Design review of a minibinder against a Verrucomicrobiota epimerase

The binder covers a largely hydrophobic stretch of a Verrucomicrobiota epimerase, where a loop runs into a helix and presents tryptophans, leucines and a proline. Arginines and a lysine add positive charge around it. The binder is an 81-residue helical protein. All structures and changes in binding described here are computed, and none has been checked by experiment.

Target sequence: MKFAVAGASGLVGRALAVFLRTQGHEVLRLVRREAAAGDELFWDPAKGALDAAALRGADVIVNLAGEDIAEGRWTASRRDAIRGSRVHATRTLVAAVEKMKHRPHLLVNASASGFYGARGDTVLDEAGPRGDGFLAEVCEAWEREALAARELGLRVALMRFGMVLSPEGGVLARLLPAFRGGRGGRLGDGRQWVSWALADDAVGAIYHAVLSQACEGPVNAASPNPVTGAEFAATLARVLGKAAWLNAPAWALRLKFGAAFADGLLLASQRLMPERLLDSGFIFRHARLEAALRHVLGK

Starting binder sequence: MRRGDKIKALLMILVPDDDIDFEALTEDLTEEDYDEFQRKYGEEFGRRLAQRSKGLDPDDPEGQEELQEIFLELIDEFARR

Computed backbone of the complex, before any changes:
Amino acid sequence: MKFAVAGASGLVGRALAVFLRTQGHEVLRLVRREAAAGDELFWDPAKGALDAAALRGADVIVNLAGEDIAEGRWTASRRDAIRGSRVHATRTLVAAVEKMKHRPHLLVNASASGFYGARGDTVLDEAGPRGDGFLAEVCEAWEREALAARELGLRVALMRFGMVLSPEGGVLARLLPAFRGGRGGRLGDGRQWVSWALADDAVGAIYHAVLSQACEGPVNAASPNPVTGAEFAATLARVLGKAAWLNAPAWALRLKFGAAFADGLLLASQRLMPERLLDSGFIFRHARLEAALRHVLGK
Amino acid sequence: MRRGDKIKALLMILVPDDDIDFEALTEDLTEEDYDEFQRKYGEEFGRRLAQRSKGLDPDDPEGQEELQEIFLELIDEFARR
């Protein structure tokens, strides 16, 4: 099959492109810079610019485009960038698909566990309603733009990713310096649920959604074994062989990172169950946190 | 390190800025220092910071600057205890 991938330079996108090629698929990477290779296509989602003819022959669109949620304080400008980068990219892709002579049959669109907001200990399957807060609103708008592709005849899978774990980016990469230095600890009281997945399983979940017609609409893409924040910190410290007693109270996180980032991302409790993936036969390669962390950290 | 200096160092490492020398500040700090801080001061510090910062937006750069000033004032107050 031929895949067109937006956000191909990001954490999941790079891994996905490599994976798809090893499976014998053709991959066209949408890039916001001048195309440097025959497998790249320039686009400018901020201006709605994408050459639909250049998407010729694409069977599947995978949209992972968006500004990094875990980078920096969520100022008003940053929130606009997080929201706008996702909405504009998705709208641009759908508009280009509308113009294609032969349309792809599937859009796999990223979303996030942030759709649910902070929900305490409640186990959240894909039937769960939208929560409150900035990320819930972003995810709803993002999913709404992707769902417009249904009117063009596409199947749409909305991948609600948990925290994607990698030493190369995201929240784990931001925590690692402190934990490696023995200055780690739990965030807040540590009672929040952390729904997570390794990048390899995020990629596997995307590919499973390509192969399984049961993956239509929202799909929770997170391990079936979420952990508390306290368990996350303790496990990470154990994997690294380091002490982890510098626990960060919520007020400190709010002062350092701002209230929106601290409460909406770092401290938000989201206990996901990946019902759609499990019911359709997906097998997580790394379903348990300690083994997963040892795998990605080479321990 | 004197007790007030330890309290100040503990508070500074909980909200580090880019210029902070983390290794220098943590050189003489122990888990016991942190446990003592949390037992005696932790909740109160957070509560008083919230009270003094009512109406400030920590997500706004100007609000964050004012919060930093309040934070430093509270550090000095708690270090004298």

Each trial modifies the best design so far, called the reference, and is compared with it. Residues belong to the binder unless identified as the target's.

Trial 1. If Leu14 to Ile and Leu67 to Phe go ahead, the reference is predicted to remain the better binder by far. Leu14 rests against target Pro249 and Trp251, while Leu67 only grazes target Leu255. The variant cannot be placed reliably, so its contacts are unknown. Branching near the backbone at 14 or extra bulk at 67 could disturb the fit.

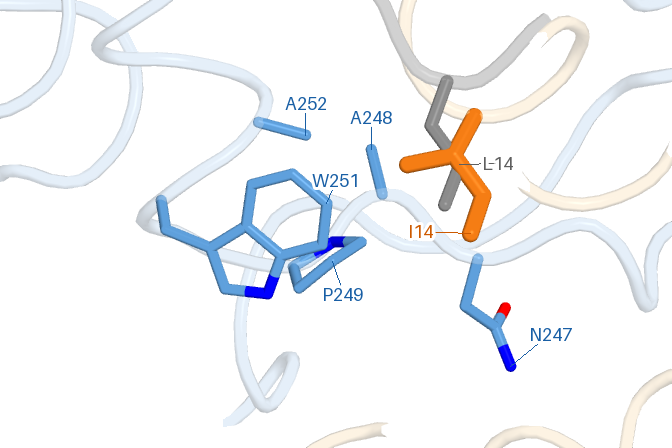
Leu14 to Ile near target Pro249 and Trp251, with the old side chain gray, the new one orange and target residues blue. These views use one predicted model apiece and draw its polar contacts as dashes; the discussion ignores those that don't recur across predictions.

Trial 2. With Phe22 to Leu and Glu31 to Asp, the modelled interface is likely worse than that of the reference. Phe22 lies against target Arg183, which leucine hardly reaches, whereas Asp31 keeps the contact Glu31 makes with target Trp245. Losing an aromatic face beside the arginine is a reasonable explanation, though the substitutions are not separated.

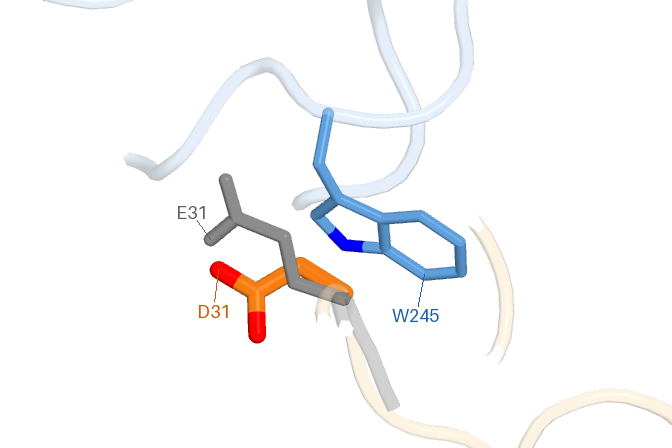
Glu31 to Asp beside target Trp245.

Trial 3. Under Pro16 to Ala and Glu23 to Ala, predicted binding is better, and both are carried forward. Position 16 gives up a backbone hydrogen bond to target Lys256, position 23 loses a marginal contact with target Arg183, and Val15 no longer leans on that lysine. These losses do not explain the gain.

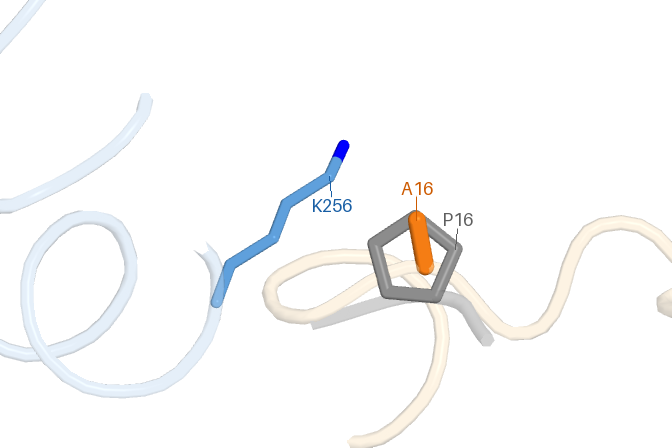
Pro16 to Ala beside target Lys256.

Trial 4. After Tyr34 to Leu, the modelled interface is plausibly less stable. Tyrosine spans target Trp245, Leu246 and Asn247 and hydrogen-bonds to the backbone of the last, while leucine reaches only the tryptophan. Among other shifts, Asp18 gains a salt bridge to target Arg183 and Leu11 leaves target Trp251. The smaller side chain probably covers this target loop too poorly.

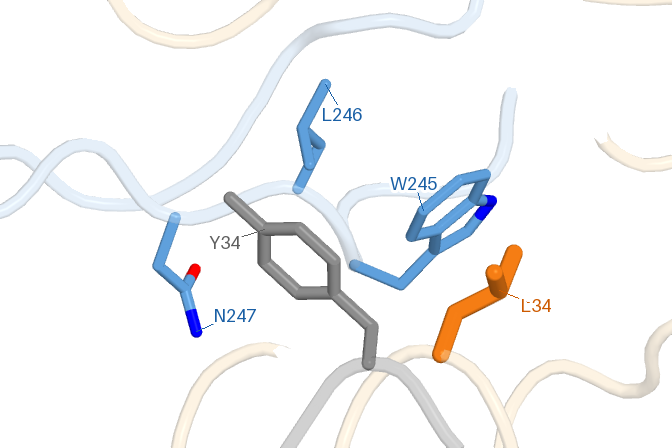
Tyr34 to Leu beside target Trp245, Leu246 and Asn247.

Trial 5. If Gly42 to Asn goes ahead, the reference is expected to bind far better than the variant. The backbone of Gly42, in the third helix, hydrogen-bonds to target Trp251, and no dependable binding arrangement emerges with asparagine. So close an approach may leave no room for a side chain.

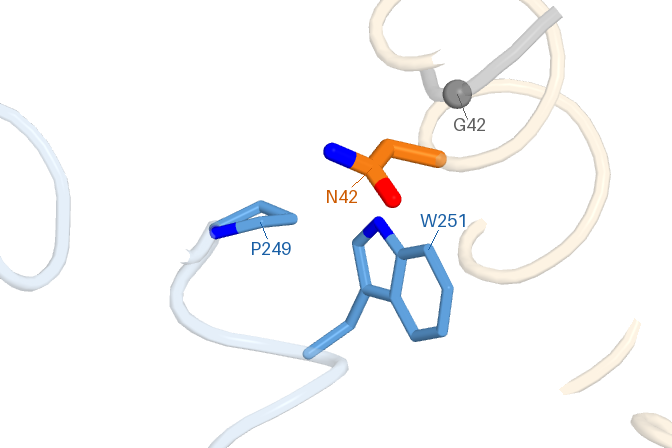
Gly42 to Asn, laid onto the earlier design's pose, near target Pro249 and Trp251.

Trial 6. For Val15 to Ile with Gln38 to Val, the computed interface is likely far worse than that of the reference. Val15 touches target Ala252 and Leu255, but isoleucine keeps only the leucine. Gln38 hydrogen-bonds to the backbone of target Asn247 and meets target Pro249, and the short, nonpolar valine does neither. Either loss could contribute.

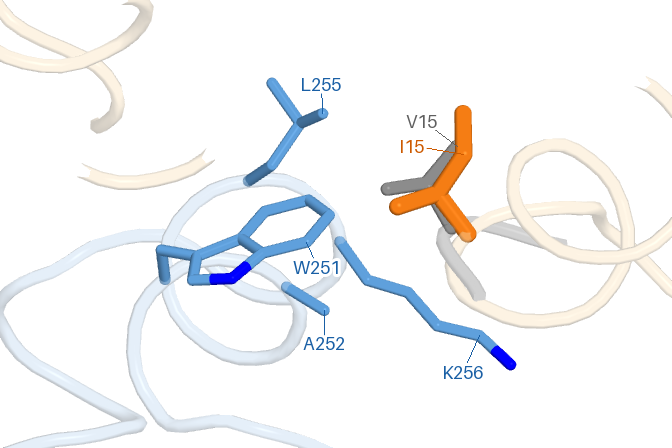
Val15 to Ile among target Trp251, Ala252, Leu255 and Lys256.

Trial 7. Under Gln64 to Arg, predicted binding is far worse. Gln64, in the fourth helix, lies against target Arg73 and hydrogen-bonds both to it and to the backbone of target Leu255. Arginine stays in contact but loses both bonds and brings two positive charges together. Repulsion and the missing bonds probably account for the drop.

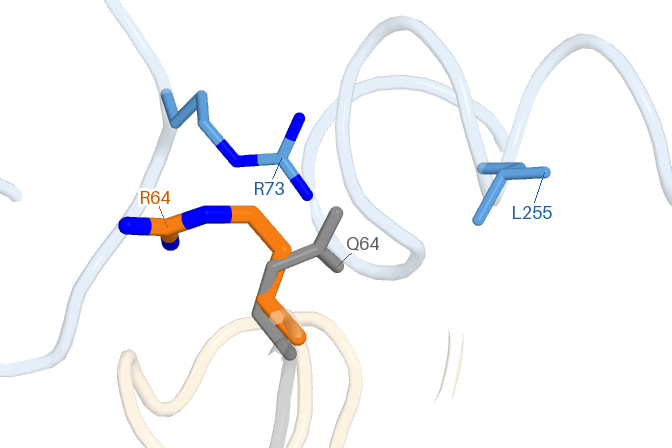
Gln64 to Arg beside target Arg73 and Leu255.

Trial 8. The modelled interface after Gln38 to His is plausibly less stable. Histidine retains neither the hydrogen bond to target Asn247 nor the contact with target Pro249. Tyr34 also slips off target Leu246, although Asp18 gains a salt bridge to target Arg183. The rigid ring seems unable to reproduce glutamine's reach toward the loop.

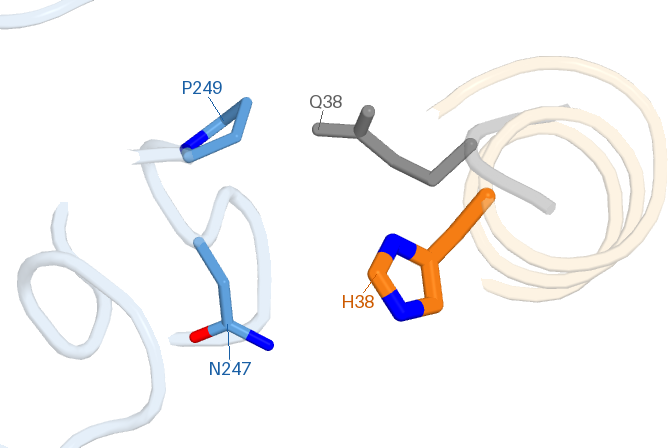
Gln38 to His near target Asn247 and Pro249.

Trial 9. If Tyr34 to Phe and Tyr41 to Ile go ahead, the reference is predicted to be outperformed, so both are kept. Phe34 still covers target Trp245 and Leu246 but gives up the contact and hydrogen bond with target Asn247. Position 41 has no lasting target contact in either form. Taken with the leucine result, this suggests that the ring at 34 matters more than the hydroxyl, although the gain cannot be assigned to either substitution.

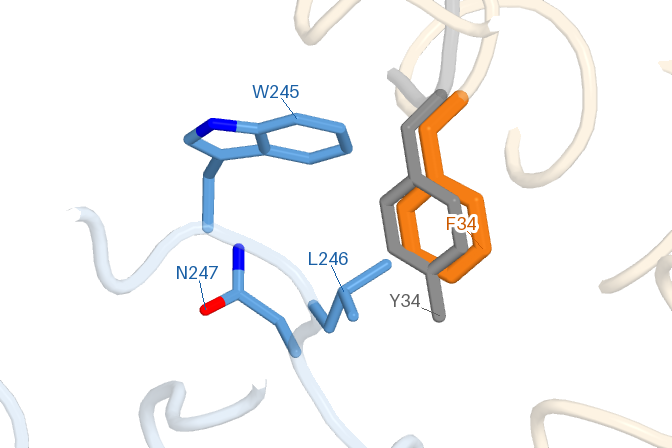
Tyr34 to Phe beside target Trp245, Leu246 and Asn247.

Trial 10. With Leu14 to Val and Ile20 to Val, the computed interface is likely far worse than that of the reference. The variant has no reliable position on the target. Ile20 is a loop residue without persistent target contact, so suspicion falls on Leu14 and its fit against target Pro249 and Trp251. Both beta-branched replacements at 14 fare badly, though each comes with a second substitution.

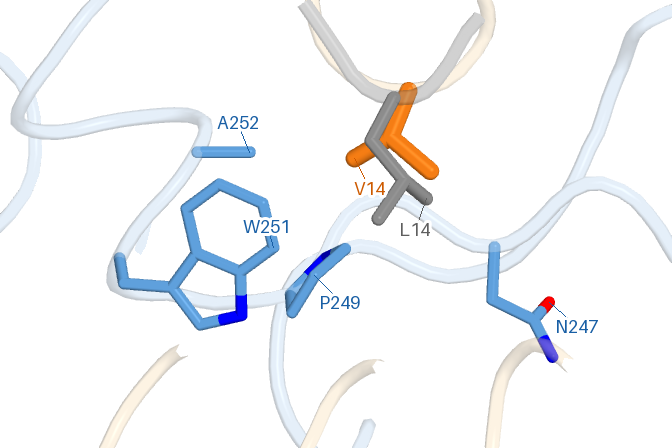
Leu14 to Val near target Asn247, Pro249, Trp251 and Ala252.

Trial 11. Under Ile75 to Ala, predicted binding is better, and the variant becomes the reference. Neither side chain at this fourth-helix position holds a contact with the target. Elsewhere, Leu14 gains target Leu246 and Ala248, Phe22 gains target Gly182, and Leu29 loses target Trp245. The benefit appears indirect, perhaps from the binder's helices settling differently around a smaller residue.

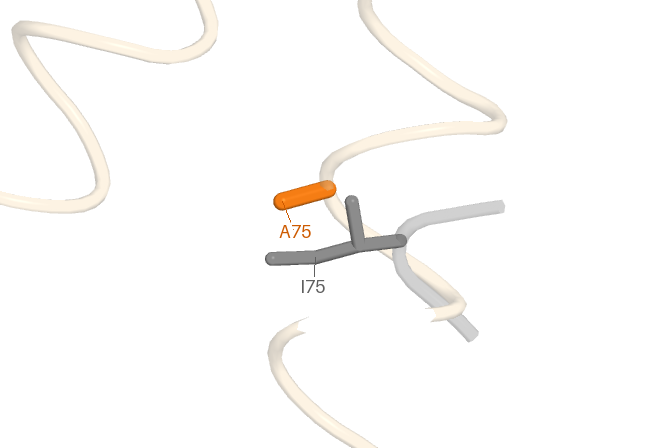
Ile75 to Ala, with no target residue close enough to be drawn.

Trial 12. After Glu31 to Pro and Gln38 to Glu, the modelled interface is plausibly less stable. Proline keeps the contact with target Trp245. Gln38, which in this reference only brushes target Asn247 and Pro249, gives way to a glutamate that forms a salt bridge with target Arg186. Ala16 and Phe34 gain contacts, but Leu14 loses target Leu246 and Ala248. The new charge pair may not repay that lost packing, or proline may carry its own cost.

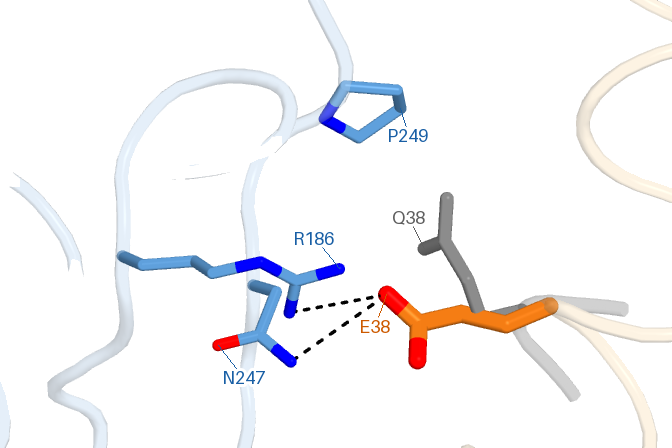
Gln38 to Glu near target Arg186, Asn247 and Pro249.

Trial 13. If Leu11 to Gln and Phe45 to Leu go ahead, the reference is expected to stay much the better binder. Both original residues press against target Trp251, from the first and third helices, and the variant yields no trustworthy placement. Making one polar and the other smaller probably weakens the hydrophobic pocket around that tryptophan, in unknown shares.

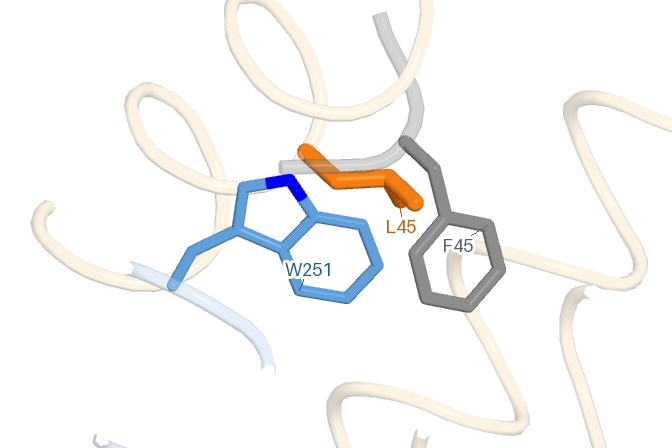
Phe45 to Leu beside target Trp251.

Trial 14. For Asp17 to Glu with Glu31 to Pro, the computed interface is likely worse than that of the reference. Asp17 forms a salt bridge from its loop to target Lys256, which glutamate loses despite its identical charge. Pro31 again stays on target Trp245. Ala16, Leu29 and Gln38 gain contacts, while Ile13 and Leu14 both leave target Leu246. Length may matter at 17, but the proline shared with trial 12 is also suspect.

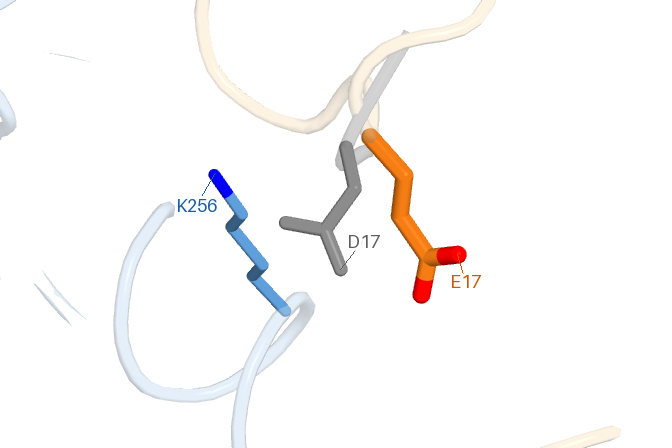
Asp17 to Glu near target Lys256.

Trial 15. Under Phe22 to Asn and Asp59 to Trp, predicted binding is far worse. Phe22 covers target Gly182, Arg183 and Leu246, whereas asparagine merely skims the arginine. Asp59 forms a salt bridge with target Arg79 and hydrogen-bonds to the backbone of target Ala259 and Ala260, as suits a small carboxylate at the start of a helix. Tryptophan lies against target Arg73 and Trp74 but supplies none of those bonds. Both substitutions may contribute.

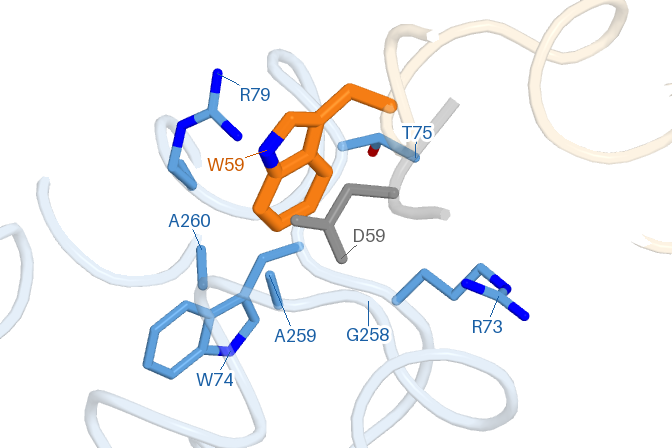
Asp59 to Trp among target Arg73, Trp74, Arg79, Ala259 and Ala260.

The best design is the reference set in trial 11. It carries Pro16 to Ala, Glu23 to Ala, Tyr34 to Phe, Tyr41 to Ile and Ile75 to Ala. Its interface is modelled with confidence, and it is predicted to bind far better than the starting design.

Final binder sequence: MRRGDKIKALLMILVADDDIDFAALTEDLTEEDFDEFQRKIGEEFGRRLAQRSKGLDPDDPEGQEELQEIFLELADEFARR

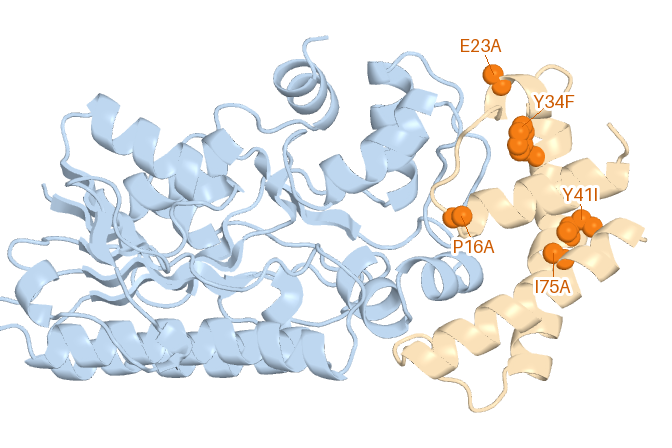
The final complex, with the target pale blue, the binder pale orange and side chains that differ from the start as orange spheres.

The predictions favor a hydrophobic pocket around target Trp251, built from Leu11, Leu14, Phe45, Leu49 and Phe71, with glycine at 42 and with Val15 against target Ala252 and Leu255. They also favor aromatic rings at 34, over target Trp245 and Leu246, and at 22, against target Arg183. The preferred polar partners are Asp59 for target Arg79 and the nearby backbone, neutral Gln64 for target Arg73, Asp17 for target Lys256, and glutamine at 38. Single substitutions support the choices at 34, 38, 42 and 64, while the rest depend on paired changes or contacts alone.

The models disfavor a positive charge beside target Arg73, added bulk at 42 and, less certainly, beta-branching at 14 or smaller or polar residues around target Trp251. A new salt bridge does not ensure better predicted binding. Positions outside the contact surface deserve attention, since alanine at 75 improves the prediction without itself engaging the target.